Student: The target is an ANTAR domain-containing protein from Actinomycetes: MGTSSELNGVLSERHVIAIAVGMLMQRCKLRRIDATRRLTQVATVSKVSMFDAASLLIDTHPRPLRPEYN

The starting binder is an antibody Fv: VH: QVQLVQSGAEVKKPGASVKVSCKGSGYTFTDDYIHWVRQAPGQRLEWIGEIDPEDGETRYNQKFKGRVTLTVDISASTAYMELSSLRSEDTAVYYCARYFLLPGAYDIWGQGTLVTVSS VL: DVVMTQSPLSLPVTPGEPASISCRSSQSLLTSLGNNKLNWYLQKPGQSPQLLIYGAKFLASGVPDRFSGSGSGTDFTLKISRVEAEDVGVYYCMQNLQLPFTFGQGTKVEIK

The two are predicted to dock like this:
């Protein structure tokens, strides 16, 4: 029971972190290790967890203005 | 040292255009968006638009759409804002700012460019 | 557009005392990941704005820890635990949930 909840929680955090790392790799043209290092640096400087830094990055994209119809 | 340095103050007549430059240094210019924000005397800060230096894609505040054009010169690490058909109410300090994608904030601002529109 | 409303608009303070600034948004700034898209900026006299707080509660690099942010959804607060003379200026909240990004009116903090 507790093991299953902990595993699901860990996978959720790992998934969020992995998404954020992938976004940095694509945006900044970084290898995975360098993107992970950059995310870690932000987390360390901001005194937040890796999960907090990752979730903030995922949410950084502003909601678009209403698109023009094609 | 990460910084954004803007062009100097401008005095314009109504109906003219102004082009303000914003040179970035100390970071990879294409990593983050450049936003433009203005502050008229006694008024709140107002968002003008954004540009992605990577591909030049822009989004504008509809209040300014049709009068504002944002561009970049990647080789010069410089962003530009051009505002046309100037009116007296366009008198303001114009700022560029880096929108730092992690964590989503304006972490570096240019020094501001005063644009005065008067007859 | 999201309307941002600050209070008070003017806040005279005595150095060493706490200060508190309120910001309210016309719609929730909370994302499905639990982040509030609310930033705080300080514009000192004659200067450009500088970032203080992002995500409603996270302290920006180099900002003293006497500054803190709290709140969620539509109601947010910036607190200064002990005001110093260098803290004078105009404080702005800004929402970055959706374009156009919008700012509050500003709160002018000055020494009385």
């Amino acid at each position: 029971m507790g093991t299953s909840s902990e595993l699901n929680g860990v996978l959720s955090e790992r998934h969020v972190i992995a998404i954020a790392v992938g976004m940095l790799m694509q945006r900044c043209k970084l290898r995975r290790i360098d993107a992970t290092r950059r995310l870690t640096q932000v987390a360390t400087v901001s005194k937040v967890s890796m999960f907090d830094a990752a979730s903030l990055l995922i949410d950084t994209h502003p909601r678009p203005l209403r698109p023009e119809y094609n | 040292q990460v910084q954004l340095v803007q062009s100097g103050a401008e005095v314009k007549k109504p109906g003219a255009s102004v082009k303000v430059s914003c040179k970035g240094s100390g970071y990879t210019f294409t990593d983050d968006y450049i936003h433009w924000v203005r502050q008229a005397p006694g008024q709140r800060l107002e968002w003008i638009g954004e540009i992605d230096p990577e591909d030049g894609e822009t989004r504008y505040n509809q209040k300014f759409k049709g009068r504002v054009t944002l561009t970049v010169d990647i080789s010069a690490s410089t962003a530009y804002m051009e505002l046309s058909s100037l009116r007296s109410e366009d008198t303001a300090v114009y700022y560029c700012a880096r929108y730092f994608l992690l964590p989503g904030a304006y972490d570096i601002w240019g020094q501001g460019t005063l644009v005065t529109v008067s007859s | 557009d999201v309307v941002m409303t600050q209070s008070p608009l003017s806040l005279p303070v005595t150095p060493g005392e706490p200060a508190s600034i309120s910001c309210r948004s016309s719609q929730s700034l909370l994302t499905s990941l639990g982040n509030n898209k609310l930033n705080w900026y300080l514009q000192k006299p004659g200067q450009s704005p500088q970032l203080l707080i992002y995500g409603a509660k996270f302290l920006a690099s180099g900002v003293p820890d006497r500054f803190s942010g709290s709140g969620s959804g539509t109601d947010f607060t910036l607190k200064i635990s002990r005001v110093e003379a260098e803290d004078v200026g105009v404080y702005y909240c800004m929402q970055n949930l959706q374009l156009p990004f919008t700012f509050g009116q500003g709160t002018k903090v000055e020494i009385k």

Where do they meet?

Tutor: Every structure and outcome here is computed, not measured. HC and LC mark the binder's heavy and light chains, each numbered sequentially; unmarked residues are the target's.

The site is mostly helical. HC Asp52 forms a salt bridge with Arg27, while HC Leu102 rests against Leu39, Val42 and Leu57. HC CDR3 hydrogen-bonds to Thr60, and LC CDR1 to Ser55 and Asp59.

Student: Claim: tyrosine in place of LC Asn36 makes a better binder. Agree or disagree?

Tutor: Disagree; predicted binding is about equal. Neither side chain keeps a steady contact with the target from this CDR1 position, so the starting design remains the parent.

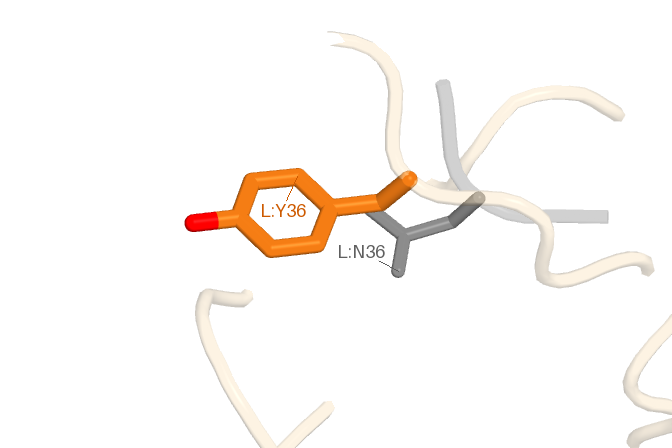
Tyrosine (orange) in place of LC Asn36 (gray), with no target residue (blue in other close-ups) near enough to draw. Dashes in these pictures mark polar contacts in a single prediction; the discussion ignores those that don't recur across predictions.

Student: Is binding lower or higher with serine in place of HC Thr30 and glutamate in place of HC Asp52?

Tutor: Far lower, by prediction. In the parent, both engage Arg27, through a backbone hydrogen bond and a salt bridge respectively. The mutant cannot be placed reliably on the target. Glutamate's extra length may spoil the bridge, but either swap could be responsible.

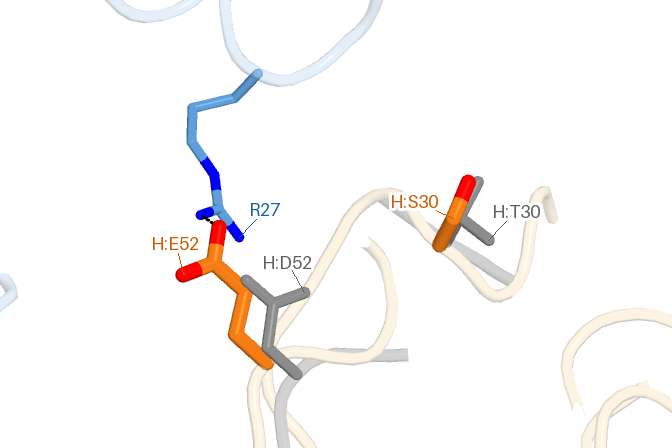
Glutamate in place of HC Asp52 and serine in place of HC Thr30, with Arg27.

Student: Before I order glutamine in place of HC Glu54, phenylalanine in place of HC Leu102 and valine in place of LC Leu38, do they hurt binding?

Tutor: No, they are predicted to help. HC Gln54 trades a salt bridge with Lys29 for contact with Arg27 and a hydrogen bond to its backbone. HC Phe102 keeps Val42 but exchanges Leu39 and Leu57 for Ser46, Ala53 and Leu56, a largely nonpolar patch that may suit a ring. LC position 38 makes no lasting contact either way. No swap earns sole credit, and all three enter the new parent.

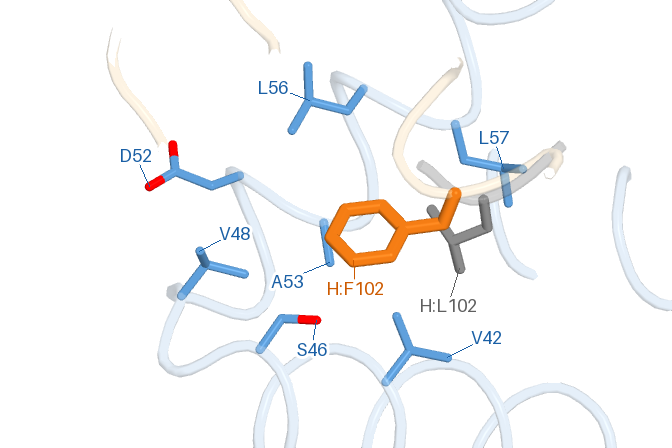
Phenylalanine in place of HC Leu102, with Val42, Ser46, Ala53, Leu56 and Leu57.

Student: Claim: leucine in place of HC Asp31 and histidine in place of HC Arg59 improve on that parent. Agree?

Tutor: Agree, modelled binding is better. HC Leu31 gives up a salt bridge with Arg38 but retains the Cys28 contact and the backbone bond to Arg27. Where arginine grazes His61 and Pro62, HC His59 lies against Arg63 and hydrogen-bonds to it. Less positive charge near Arg63 may help, as may a greasier neighbour for Cys28. Both swaps carry forward.

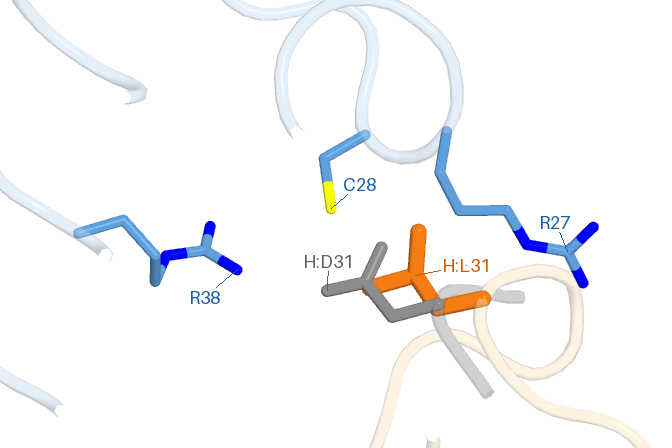
Leucine in place of HC Asp31, with Arg27, Cys28 and Arg38.

Student: Is binding lower or higher with tyrosine in place of HC Phe100, aspartate in place of HC Gly104 and valine in place of LC Phe101?

Tutor: Predicted binding is far lower. HC Tyr100 brushes Arg38 instead of Thr60, HC Asp104 presses against Thr60 and bonds to the His61 backbone, and the smaller LC Val101 nearly loses Pro62. The binder shifts, perhaps because a side chain now crowds the space glycine leaves free.

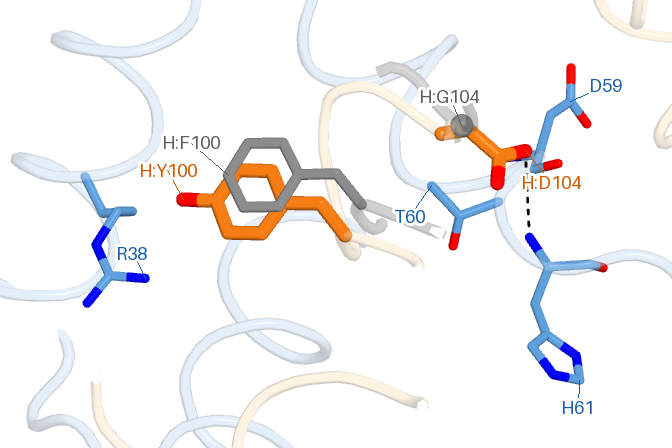
Aspartate in place of HC Gly104 and tyrosine in place of HC Phe100, with Arg38, Thr60 and His61.

Student: Would tryptophan in place of both HC Tyr33 and LC Asn35 hurt?

Tutor: Yes, binding is expected to suffer badly. In the parent, HC Tyr33 meets His61, and LC Asn35 hydrogen-bonds to Ser55 and Asp59. No trustworthy arrangement emerges for the mutant, so excess bulk at either CDR1 position is only a plausible cause.

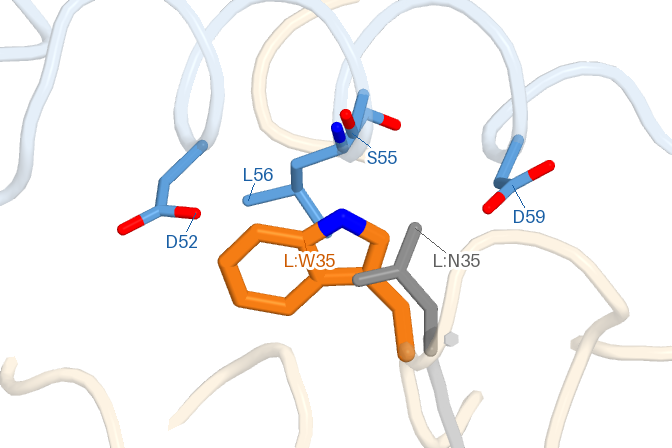
Tryptophan in place of LC Asn35, with Asp52, Ser55, Leu56 and Asp59 of the target.

Student: Claim: arginine in place of LC Leu99 beats the parent. Agree?

Tutor: Disagree; they are predicted to bind about equally. Both CDR3 residues lean on Pro62, arginine presumably using its hydrocarbon stem. The parent stays.

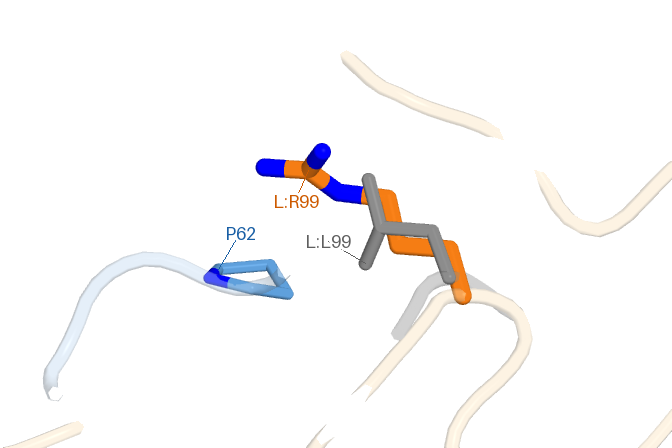
Arginine in place of LC Leu99, with Pro62.

Student: Does binding fall or rise with tryptophan in place of HC Thr30, aspartate in place of HC Leu31 and leucine in place of HC Gln54?

Tutor: It falls in the prediction. HC Trp30 preserves the backbone bond to Arg27, and HC Asp31 restores the Arg38 salt bridge. HC Leu54 still touches Arg27 but cannot supply glutamine's hydrogen bonds. That loss may matter, though it is not isolated.

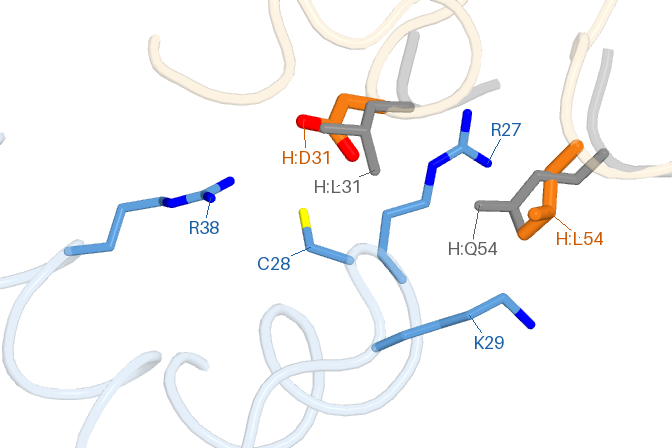
Aspartate in place of HC Leu31 and leucine in place of HC Gln54, with Arg27, Cys28 and Arg38.

Student: Before I order threonine in place of HC Pro103, does it hurt binding?

Tutor: No, it helps predicted binding greatly. Either residue only skims Thr60, but the binder resettles and neighbouring HC Phe102 gains Leu24, Arg38 and Leu39. Proline restricts the backbone, so replacing it probably lets CDR3 seat the ring better. Although HC Glu50 loses His61, this mutant becomes the parent.

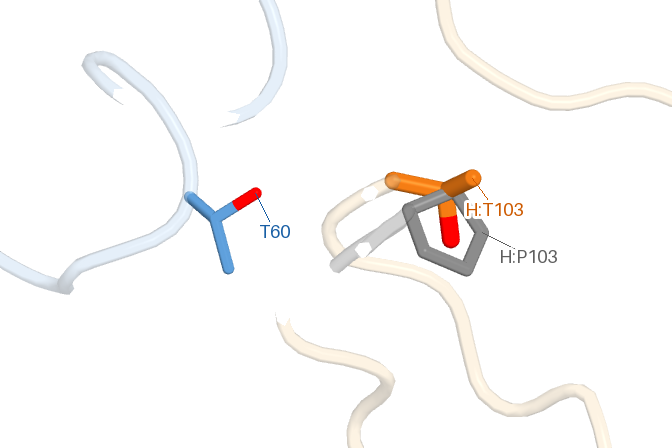
Threonine in place of HC Pro103, with Thr60.

Student: Claim: binding improves with isoleucine in place of HC Glu50, glutamine in place of HC Asp52 and leucine in place of LC Phe58. Agree?

Tutor: Disagree; computed binding is far worse. HC Ile50 gains Pro62, but neutral HC Gln52 forfeits the Arg27 salt bridge, and nearby hydrogen bonds to Arg27 go too. LC Leu58 scarcely reaches Val48 and Leu56, which the ring covers. Either loss could explain the drop.

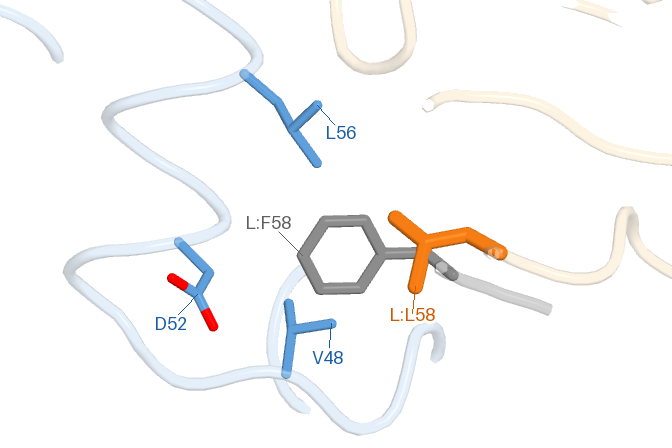
Leucine in place of LC Phe58, with the target's Val48, Asp52 and Leu56.

Student: And with tyrosine in place of LC Phe58, lower or higher?

Tutor: Neither; predicted binding is essentially the same. The CDR2 ring keeps its contacts and adds a hydrogen bond to the target's Asp52, which may merely replace one to water. Phenylalanine stays.

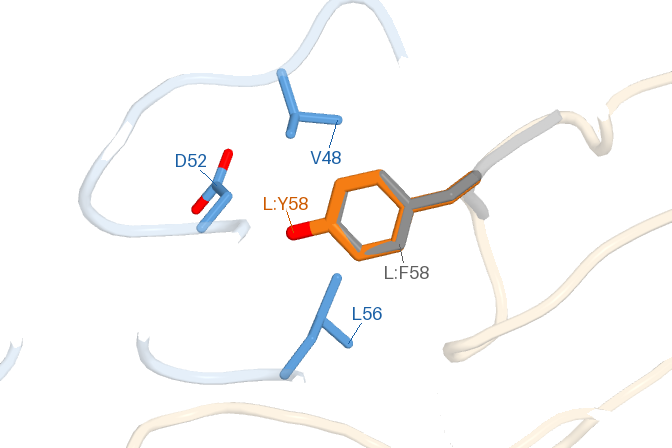
Tyrosine in place of LC Phe58, with the target's Val48, Asp52 and Leu56.

Student: Would leucine in place of HC His59 do any harm?

Tutor: No, it is modelled as essentially neutral. In this parent the histidine no longer holds the target. Leucine reaches Tyr69 and Asn70 at the target's tail, but without evident benefit, so it is not kept.

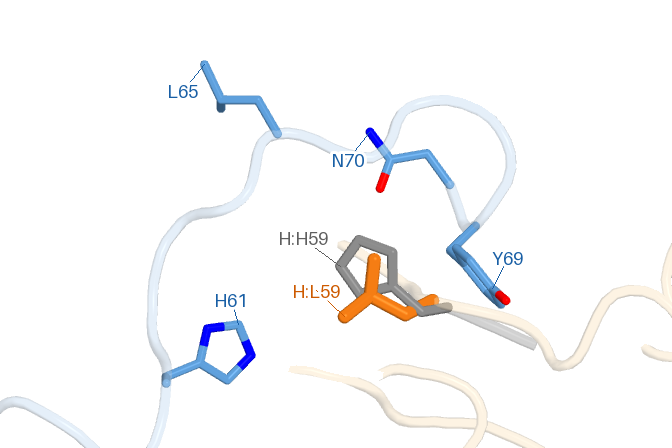
Leucine in place of HC His59, with His61, Leu65, Tyr69 and Asn70.

Student: Claim: phenylalanine in place of HC Tyr33, arginine in place of LC Tyr54 and lysine in place of LC Leu97 make a better binder. Agree?

Tutor: Disagree; it is predicted to bind worse. HC Phe33 retains Arg27 and His61. In the framework, LC Arg54 trades contact with Leu56 for a hydrogen bond to Ser46, while LC Lys97 just reaches Pro62. LC Asn35 also loses Leu56, so uncovering that nonpolar residue may contribute.

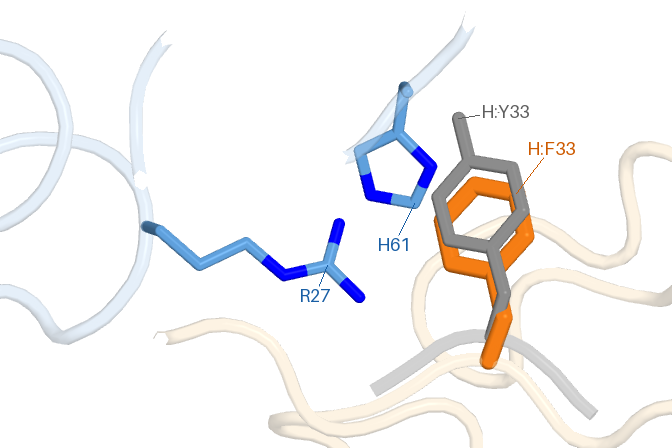
Phenylalanine in place of HC Tyr33, with Arg27 and His61.

Student: Is binding lower or higher with alanine in place of HC Tyr99, glutamine in place of HC Phe100 and tryptophan in place of HC Thr103?

Tutor: Lower, as modelled. HC Trp103 gains Val42, Ser46, Ala53 and Leu56, but HC Ala99 and HC Gln100 hold nothing steadily. Thr60 loses its hydrogen bonds with the tyrosine and the CDR3 backbone, which seems to outweigh the new packing.

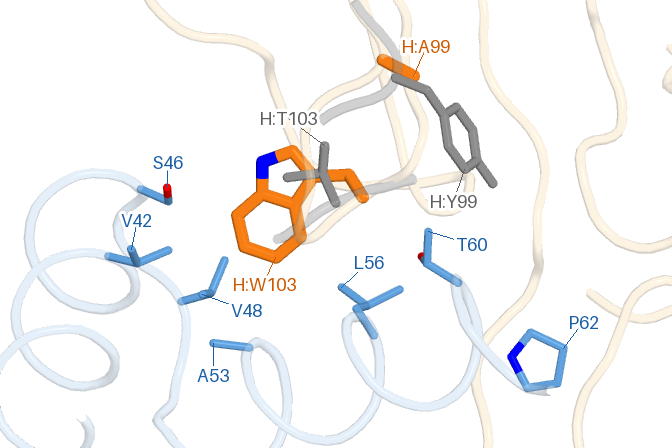
Tryptophan in place of HC Thr103 and alanine in place of HC Tyr99, with Val42, Ser46, Ala53, Leu56 and Thr60.

Student: Before I order histidine in place of LC Asn35 and tyrosine in place of LC Phe101, do they hurt?

Tutor: No, the expected effect is about neutral. LC His35 keeps a hydrogen bond to Ser55, loses Asp59 and gains contact with the target's Asp52, perhaps an even exchange. Neither ring at LC position 101 engages the target now. The parent stands.

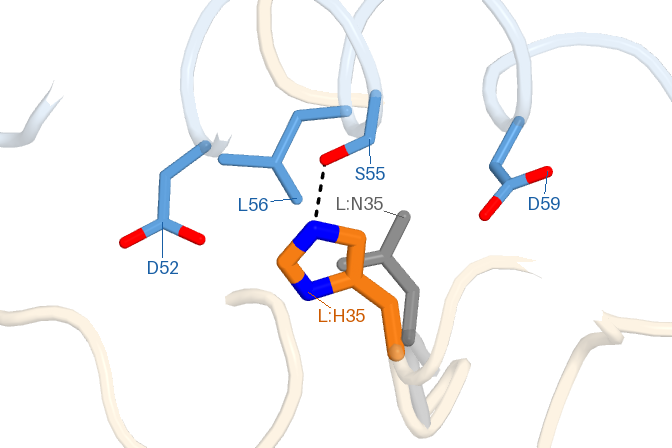
Histidine in place of LC Asn35, with the target's Asp52, Ser55, Leu56 and Asp59.

Student: Which design comes out best?

Tutor: The one carrying HC Leu31, HC Gln54, HC His59, HC Phe102, HC Thr103 and LC Val38, predicted to bind far better than the start: VH: QVQLVQSGAEVKKPGASVKVSCKGSGYTFTLDYIHWVRQAPGQRLEWIGEIDPQDGETHYNQKFKGRVTLTVDISASTAYMELSSLRSEDTAVYYCARYFLFTGAYDIWGQGTLVTVSS VL: DVVMTQSPLSLPVTPGEPASISCRSSQSLLTSLGNNKVNWYLQKPGQSPQLLIYGAKFLASGVPDRFSGSGSGTDFTLKISRVEAEDVGVYYCMQNLQLPFTFGQGTKVEIK

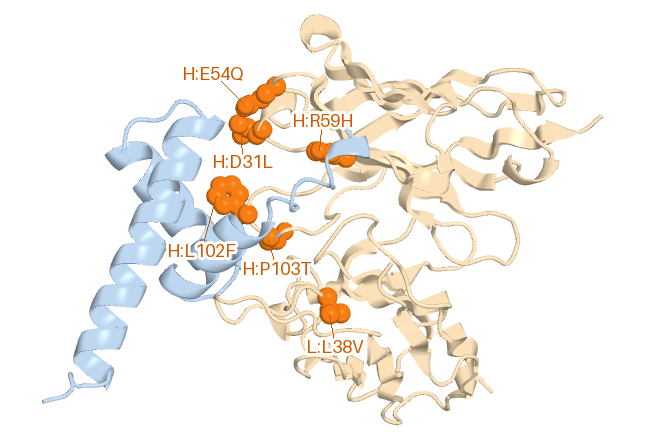
The final complex, with the target pale blue, the binder pale orange and changed side chains as orange spheres.

Student: So what does this target want?

Tutor: The predictions favor a large hydrophobic side chain, HC Phe102, against Leu24, Leu39, Val42 and Leu57, followed by threonine rather than proline, the clearest single gain. They favor acidic HC Asp52 and polar HC Gln54 around Arg27, with HC Tyr99 and the CDR3 backbone bonding to Thr60. On the LC, they favor polar CDR1 residues facing Ser55 and Asp59, and aromatic rings at positions 54 and 58 over Leu56.

Judging from combined swaps, they disfavor replacing HC Asp52, HC Tyr99 or HC Gly104, or putting tryptophan at both HC position 33 and LC position 35. Extra contacts at the rim bring little predicted gain.